Nanobody mutations against a Fusobacteriaceae C_GCAxxG_C_C protein

The surface covered here is made of two helical stretches, the loop that joins them, and the end of the target's chain. The target is a probable redox protein of the C_GCAxxG_C_C family from Fusobacteriaceae, and the binder is a 117-residue nanobody. All structures and changes in binding come from computation, not experiment.

Target sequence: MEKKNLYIKGALNCAETIIDTYNKEHGTKIPVAIGSGMGSGVTCGSLCGAINAGVAIIGFTTGRESHLEENVARSLVNQYMKKCREKYNSEICIDLKNNKITCEEIVDFAYNELNKILKK

Starting nanobody: QVQLQESGGGLVQAGGSLRLSCAASGSISGFKQLGWYRQAPGKQRELVAVIIRSFEYDADSVKGRFTISRDNAKNTVYLQMDSLRPEDTAVYYCNAIRVELRVGQYWGQGTQVTVSS

Predicted complex (target, then binder):
Amino acid sequence: MEKKNLYIKGALNCAETIIDTYNKEHGTKIPVAIGSGMGSGVTCGSLCGAINAGVAIIGFTTGRESHLEENVARSLVNQYMKKCREKYNSEICIDLKNNKITCEEIVDFAYNELNKILKK
Amino acid sequence: QVQLQESGGGLVQAGGSLRLSCAASGSISGFKQLGWYRQAPGKQRELVAVIIRSFEYDADSVKGRFTISRDNAKNTVYLQMDSLRPEDTAVYYCNAIRVELRVGQYWGQGTQVTVSS
């Protein structure tokens, strides 16, 4: 998997970076602001913002707007989360930081897995 | 209001192929979900494959064997079924769901697919 160095410290947070990059590469208009509250593990060291942005993008691109529609996004998020957890053993910001896993690495990995899930 | 009509069902040997077509009486370009479901005797209707906007999703039981596609110019949705198995025997139903302006769901009448061993 090729390293892309998508995250730039001091600019957009990890979640915003993933959404912004996805929009630019795929011509989508997912509001980047959705990621603004996801930094620092939803501000409290919980779900990693980079991973969370992938969930949001899967929901935006494949999710439903009516209960009549199939919720395929649930299956896709399950596959995506399994890959993230296999790689890092946790999706939780505090755990990842305690294991010295950098935001740059997480952003690159999460973005690559997101594209694999959505291109199938 | 849109009407959906399936065709292409029939009897086929295991290992064979069929292509189902679902012709719509109007434009399908505005539908968020286009899909195929099936119902075998004594079983509940189950998802086979869907297109959500441009994203194609296949159920695990048919992954790698069935391919959903669409032709907006012909207002038609297709299901290419390869490597057919007796357990694929079912009535296959076309489904379309519109969400813009007003939510609407449409079903075809179904087409029988029978796979002999």

Numbering runs sequentially along each chain and follows no antibody scheme. Mutations are always in the nanobody, whose three binding loops are CDR1, CDR2 and CDR3. Each trial is made on the running best and compared with it. At first this is the starting nanobody, which has no reliable modelled position on the target.

Trial 1 changes Val99 to Gly and Glu100 to Lys in CDR3, and predicted binding is weaker. The pair removes a branched side chain and reverses a charge. Neither version docks convincingly, so there are no contacts to explain the difference.

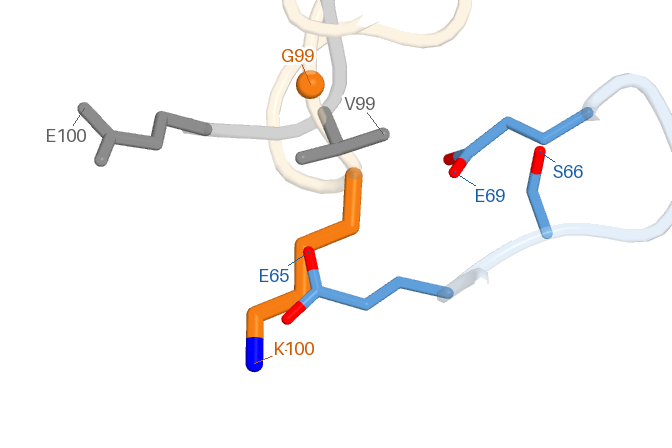
Val99 to Gly and Glu100 to Lys with target Glu65, Ser66 and Glu69; in close-ups, old side chains are gray, new ones orange and target residues blue. In every panel, a dashed line is a polar contact in that particular model; only those that persist from model to model count as bonds in the text.

Trial 2, Ile97 to Val with Val99 to Asp, also weakens predicted binding. One CDR3 side chain loses a carbon and another becomes acidic. The placement remains uncertain, leaving the cause open.

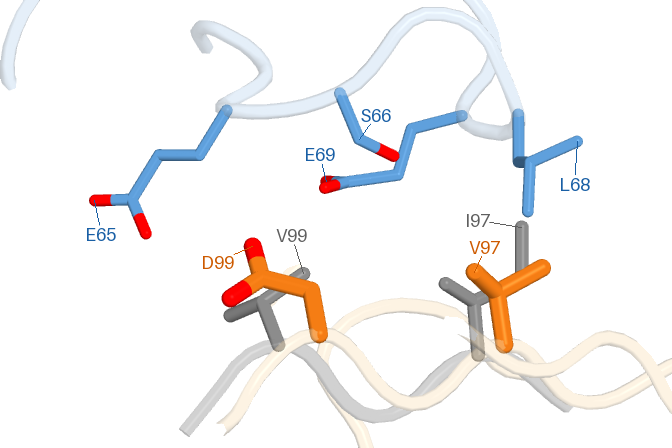
Ile97 to Val and Val99 to Asp with target Glu65, Ser66, Leu68 and Glu69.

Trial 3 combines Lys32 to Arg in CDR1, Arg53 to Gln in CDR2 and Ile97 to Val in CDR3. Predicted binding is stronger, and this becomes the running best. The nanobody now has a well-defined position. Arg32 hydrogen bonds to the backbone of target Gly63, lies against target Glu65 and Glu69, and forms a salt bridge with Glu69. Gln53 hydrogen bonds to the target backbone at Phe60, Thr61 and Gly63, while Val97 rests on target Leu68 and Glu69.

Arginine's broad, charged tip can reach several oxygens at once, which suits an acidic loop. Glutamine's amide can both donate and accept hydrogen bonds, which suits the backbone exposed where a helix ends. Both are plausible contributors, but the gain belongs to the three mutations together.

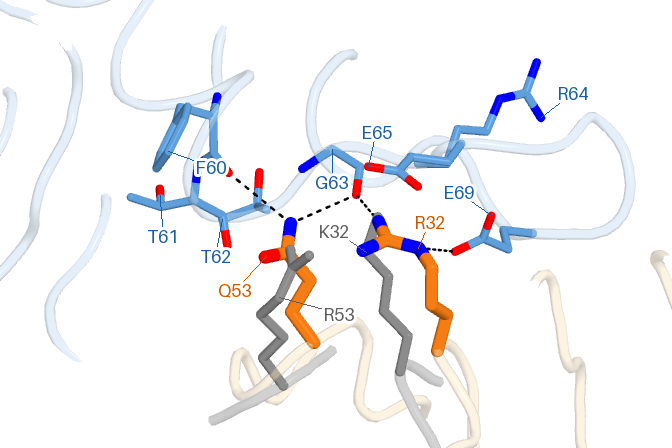
Lys32 to Arg and Arg53 to Gln with target residues Phe60 through Glu65, and Glu69.

Trial 4 makes Val99 to Gly and Leu101 to Pro, which strengthens predicted binding; both are carried forward. Val99 only grazes target Glu65, Ser66 and Glu69, and Gly99, Leu101 and Pro101 make no lasting contact. However, the nanobody's Arg32 gains a second salt bridge, to target Glu65. Flexible glycine and rigid proline may reshape CDR3 to allow this. Gly99 is also part of the weaker trial 1, so its value may depend on the surrounding sequence.

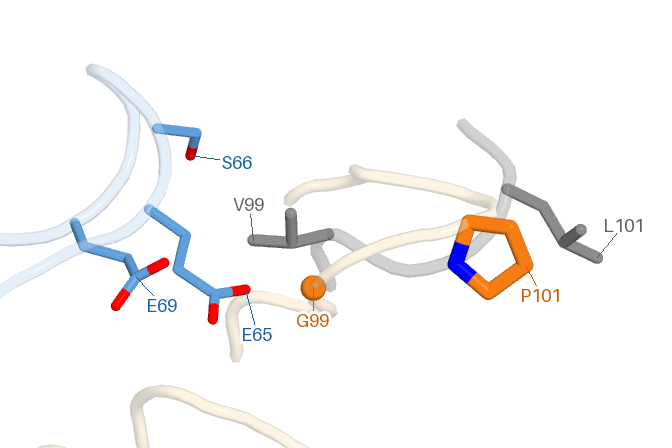
Val99 to Gly and Leu101 to Pro with target Glu65, Ser66 and Glu69.

In trial 5, Ile52 to Val, Glu100 to Lys and Val103 to Pro give weaker predicted binding. In CDR2, Ile52 touches target Glu70 and Val72, whereas the shorter valine reaches only Val72. In CDR3, proline loosens Val103's hold on target Leu68, and Lys100 merely brushes target Glu65, as Glu100 does. Reduced packing is a likely cost, with no salt bridge to offset it.

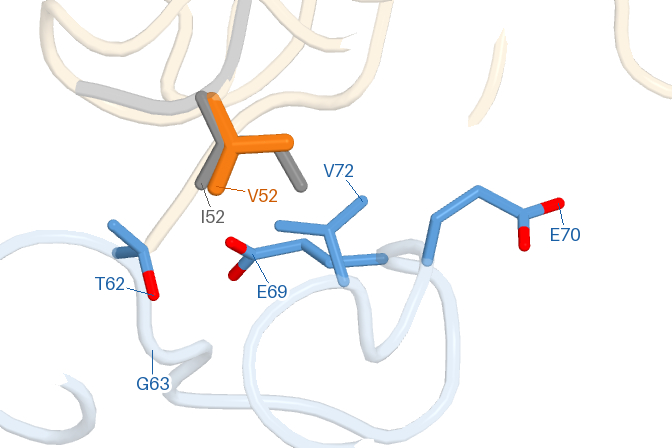
Ile52 to Val with target Thr62, Gly63, Glu69, Glu70 and Val72.

Trial 6 pairs Glu100 to Gly with Gly104 to Leu, and predicted binding again weakens. These CDR3 positions lose their faint contacts with target Glu65 and Leu68 respectively, although the nanobody's Val103 picks up target Ser66. The added leucine finds nothing to hold, and such small contact changes do not clearly explain the result.

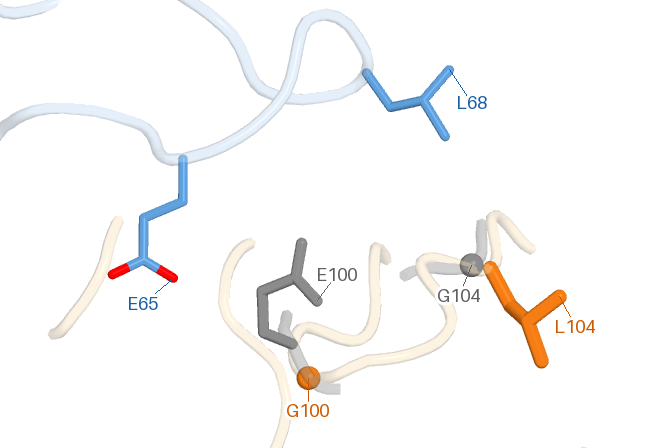
Glu100 to Gly and Gly104 to Leu with target Glu65 and Leu68.

Trial 7 tests Glu100 to Asn and Gly104 to Ala. Predicted binding is much weaker, and the complex no longer has a dependable arrangement. The original residues hardly touch the target, so loop shape may be at issue. Glycine allows backbone angles that other residues resist, though Asn100 could also be responsible.

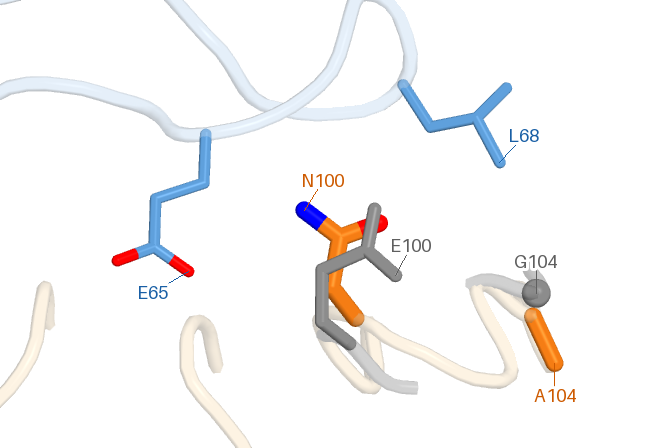
Glu100 to Asn and Gly104 to Ala with target Glu65 and Leu68.

With Val97 to Pro and Val103 to Ile in trial 8, predicted binding becomes far weaker. Pro97 keeps valine's contacts with target Leu68 and Glu69, but Ile103 only skims target His67 and Leu68. Elsewhere, Arg32 loses its packing and salt bridge with target Glu69, and Ile52 leaves target Val72. New contacts, from Val50 to target Glu70 and Ile52 to target Thr62, suggest that the interface has shifted without making up the loss.

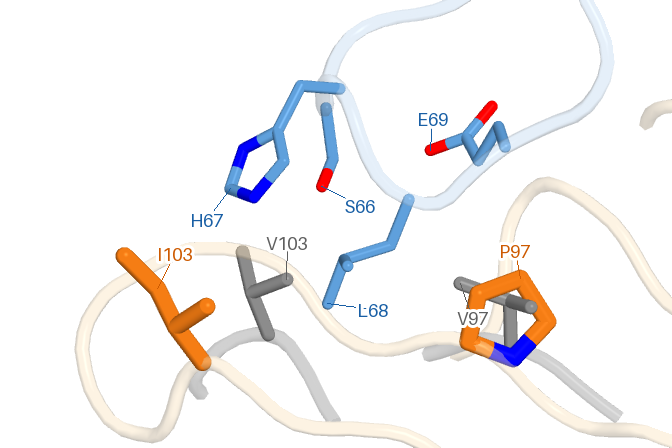
Val97 to Pro and Val103 to Ile with target Ser66, His67, Leu68 and Glu69.

Trial 9 introduces Arg32 to Tyr, Ile52 to Glu and Phe55 to Leu, for much weaker predicted binding. No reliable docking remains. Tyrosine cannot replace Arg32's salt bridges, and Glu52 brings negative charge to a position beside target Glu70. Leucine also replaces the CDR2 ring that lies against target Thr62, Leu76 and Leu118. Any of these could matter.

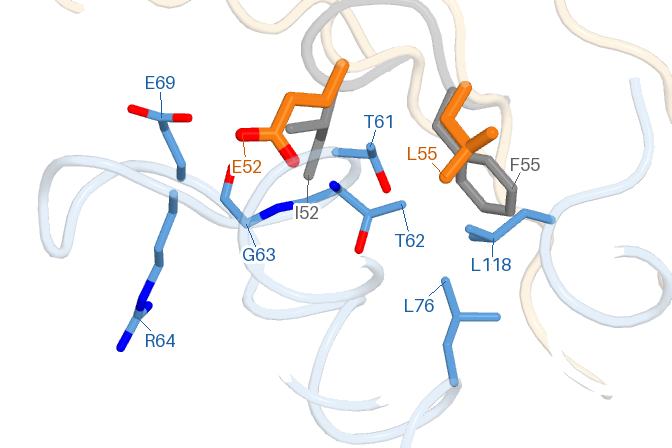
Ile52 to Glu and Phe55 to Leu, laid onto the earlier design's pose, with target Thr61, Thr62, Gly63, Arg64, Glu69, Leu76 and Leu118.

In trial 10, Gln53 to Arg and Phe55 to Val weaken predicted binding greatly. Glutamine's hydrogen bonds to the target backbone give way to a glancing contact between arginine and target Phe60 and Thr61. Val55 keeps target Thr62 but loses Leu76 and Leu118. Valine seems too short to reach this nonpolar patch, so CDR2 gives up polar and hydrophobic contacts together.

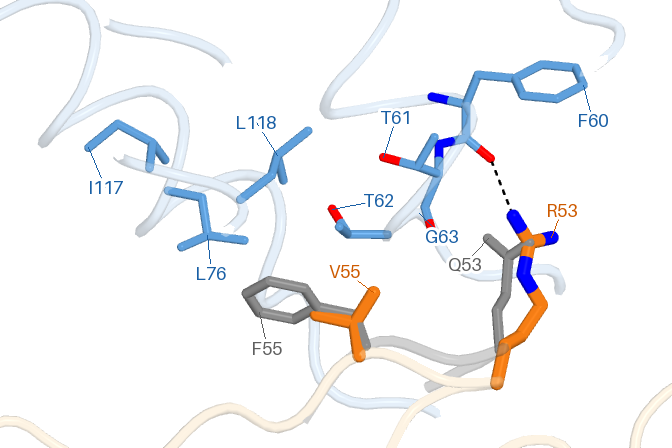
Phe55 to Val and Gln53 to Arg with target Phe60, Thr61, Thr62, Gly63, Leu76, Ile117 and Leu118.

Trial 11 changes Ile52 to Val and Phe55 to Gly, and predicted binding is far weaker. Val52 again misses target Glu70, and Gly55 retains none of the ring's contacts. The losses spread along CDR2: Gln53 loses its hydrogen bonds to target Phe60 and Gly63, and Tyr57 loses one to target Ser75. The two larger side chains may help seat the whole loop.

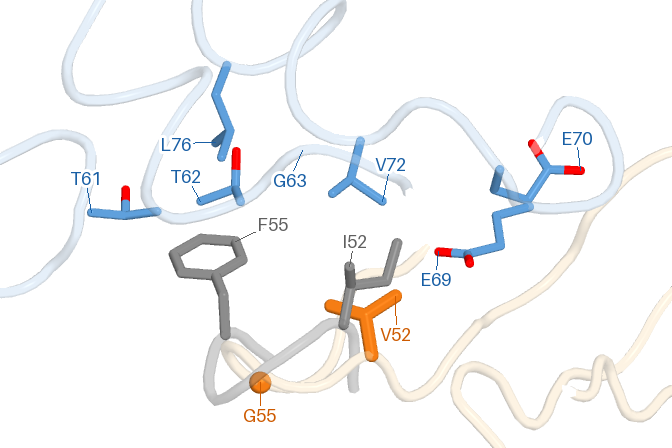
Ile52 to Val and Phe55 to Gly with target Thr61, Thr62, Gly63, Glu69, Glu70, Val72 and Leu76.

Trial 12 brings together Val50 to Ala, Phe55 to Tyr and Gly104 to Leu. Predicted binding weakens sharply, and the nanobody's position becomes uncertain. Val50, in CDR2, has only light contact with target Glu70 and Val72. Trimming it coincides with adding a hydroxyl to the ring beside the target's leucines and removing a CDR3 glycine, so the cause cannot be separated.

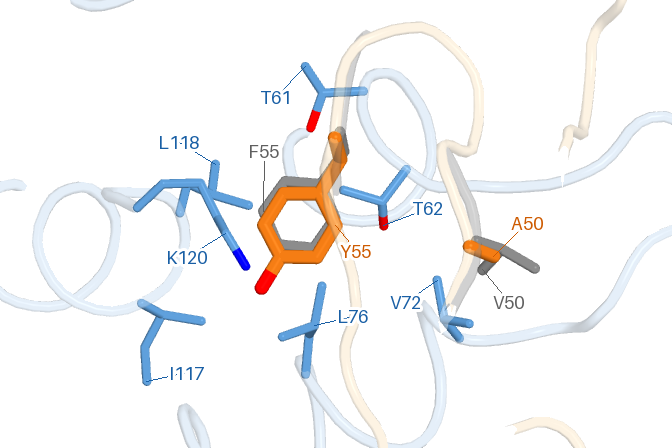
Phe55 to Tyr and Val50 to Ala with target Thr61, Thr62, Val72, Leu76, Ile117, Leu118 and Lys120.

For trial 13, Gln53 to Arg with Gln105 to Glu, predicted binding is weaker. Arg53 keeps only the hydrogen bond to target Phe60, losing those to Thr61 and Gly63. In CDR3, Glu105 sits more firmly on target Leu68 than glutamine does. As in trial 10, the longer arginine appears to match the target backbone less well than glutamine.

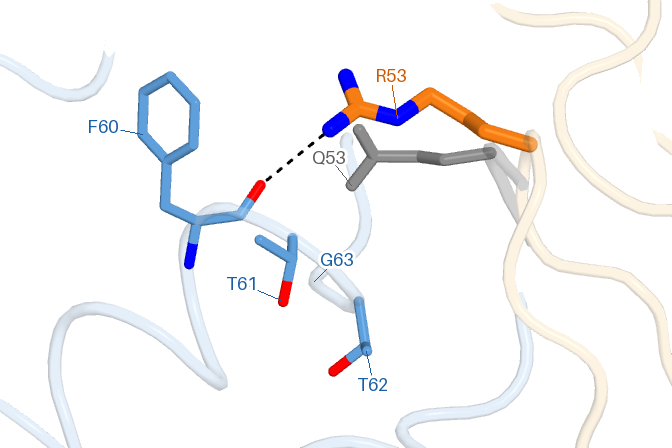
Gln53 to Arg with target Phe60, Thr61, Thr62 and Gly63.

Trial 14 makes Arg32 to Leu, Val97 to Ile and Gly104 to Pro, leaving predicted binding much weaker. The model cannot place this variant with confidence. Leucine offers neither arginine's charge for target Glu65 and Glu69 nor its hydrogen bond to Gly63. Extra bulk at nanobody position 97 and a constrained backbone at 104 may add to the loss.

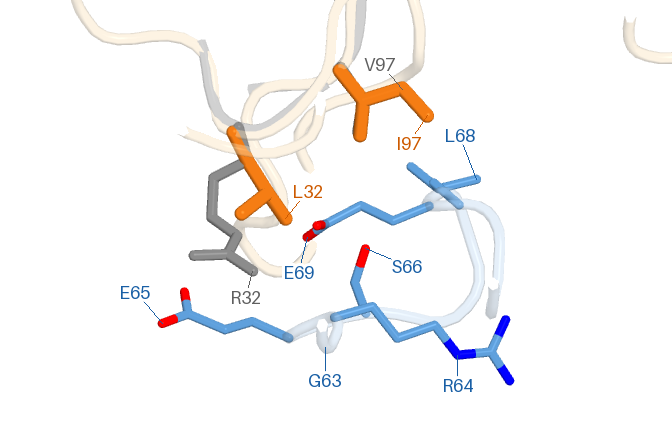
Arg32 to Leu and Val97 to Ile, laid onto the earlier design's pose, with target Gly63, Arg64, Glu65, Ser66, Leu68 and Glu69.

Gln53 to Thr and Phe55 to Tyr, in trial 15, also give far weaker predicted binding, with no settled position on the target. Threonine is polar but probably too short to reproduce glutamine's backbone hydrogen bonds. Tyrosine's hydroxyl may be awkward beside target Leu76 and Leu118, though neither mutation is tested alone.

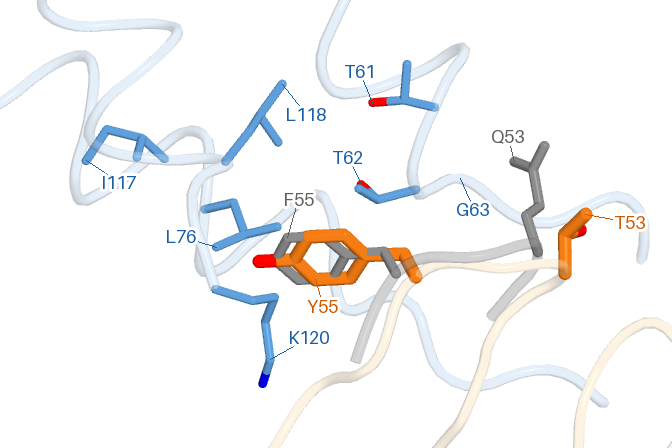
Phe55 to Tyr and Gln53 to Thr with target Thr61, Thr62, Gly63, Leu76, Ile117, Leu118 and Lys120.

Trial 16 pairs Phe55 to Tyr with Val97 to Pro, and predicted binding is much weaker. Both new residues keep their predecessors' contacts, so tyrosine can occupy the nonpolar patch. Arg32, however, loses both salt bridges and its packing on target Glu69, while gaining a hydrogen bond to the backbone of target Phe60. Val50 gains target Glu70 and Ile52 gains target Thr62, just as in trial 8. The shared Pro97 is therefore a suspect for shifting the interface and disturbing Arg32.

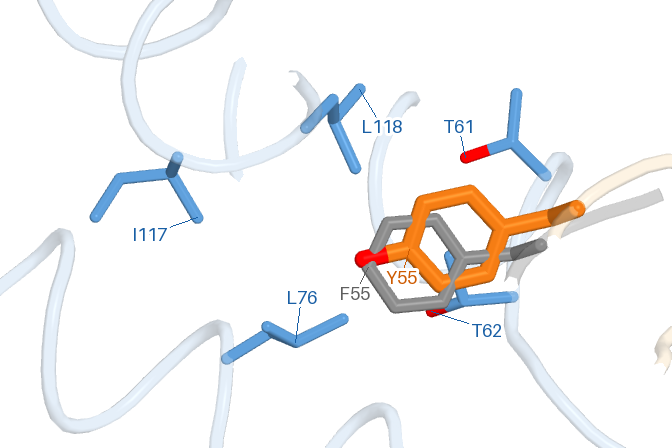
Phe55 to Tyr with target Thr61, Thr62, Leu76, Ile117 and Leu118.

In trial 17, Gln33 to Asp and Gly104 to Val weaken predicted binding by a wide margin, and no trustworthy placement emerges. Gln33, in CDR1, lies against target Glu69 and Glu70 and hydrogen bonds to the Glu70 backbone. Aspartate is shorter and would probably be repelled by these glutamates. The loss of Gly104 may contribute too.

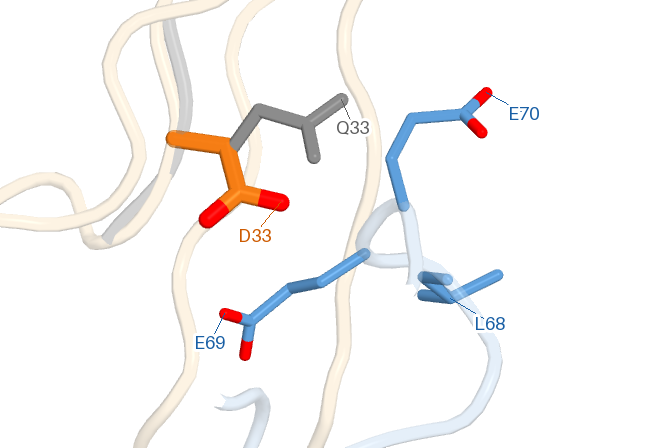
Gln33 to Asp, laid onto the earlier design's pose, with target Leu68, Glu69 and Glu70.

Trial 18 changes Ser54 to Asp and Asp58 to Glu in CDR2. Predicted binding is stronger, and the pair joins the running best. Neither serine nor aspartate at 54 has a persistent target contact, nor does Asp58. Glu58, one carbon longer, forms a salt bridge with target Lys119. That lysine also gains packing from Phe55 and a hydrogen bond from the Glu56 backbone, while Gln53 rests against target Thr61. Glutamate's reach is the likeliest explanation, although Asp54 may help indirectly.

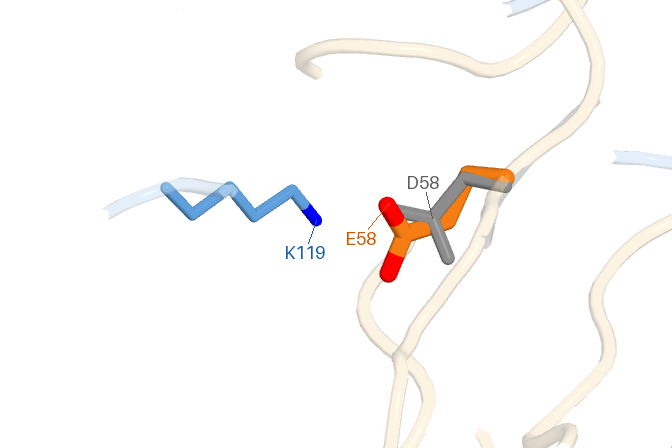
Asp58 to Glu with target Lys119.

Trial 19 tries Glu100 to Lys and Val103 to Pro. Predicted binding is about the same, so the running best stays. Lys100 now lies against target Glu65 and forms a backbone hydrogen bond with it, while Pro103 has less contact with target Leu68 than valine does. These effects may cancel. The result hints that Val52 accounts for the loss in trial 5, although the two trials start from different designs.

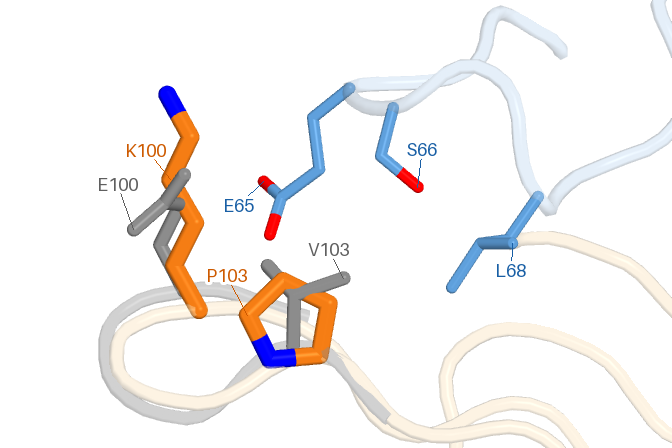
Val103 to Pro and Glu100 to Lys with target Glu65, Ser66 and Leu68.

The overall best is the design from trial 18, with a confidently modelled interface and far stronger predicted binding than the start. It carries Lys32 to Arg, Arg53 to Gln, Ser54 to Asp, Asp58 to Glu, Ile97 to Val, Val99 to Gly and Leu101 to Pro.

Final nanobody: QVQLQESGGGLVQAGGSLRLSCAASGSISGFRQLGWYRQAPGKQRELVAVIIQDFEYEADSVKGRFTISRDNAKNTVYLQMDSLRPEDTAVYYCNAVRGEPRVGQYWGQGTQVTVSS

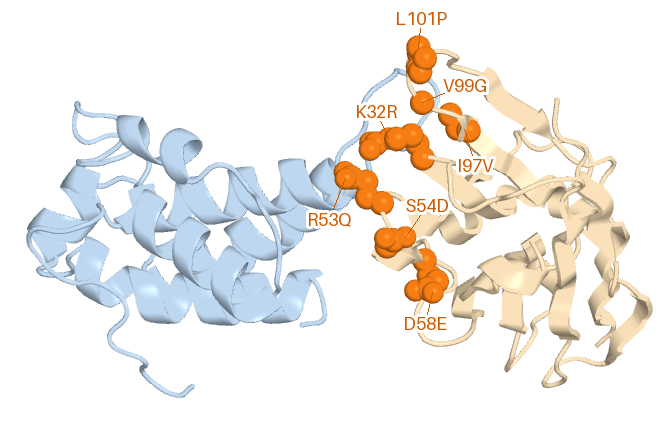
The final complex, with the target pale blue, the nanobody pale orange and side chains that differ from the start as orange spheres.

Against the target's acidic loop, the predictions favor arginine at nanobody position 32 for Glu65 and Glu69, and neutral glutamine at 33 for the Glu70 backbone. Target Glu70 also meets the framework residues Tyr37 and Leu47. In CDR2, they favor an amide at 53 for the backbone of target Phe60 and Gly63, and glutamate at 58 for target Lys119. Substantial side chains supply the packing: Ile52 on target Glu70 and Val72, Phe55 on Thr62, Leu76 and Leu118, and Tyr57 on Val72, Ser75 and Leu76. In CDR3, valines at 97 and 103 cover target Leu68, with Gly99 and Pro101 possibly shaping the loop.

The predictions argue against removing the nanobody's positive charge at 32, placing acids at 33 or 52, shrinking 52 or 55, replacing Gln53 with arginine or threonine, putting proline at 97, or replacing Gly104. Since every trial combines mutations, these preferences are inferences, best supported where the same contact change recurs.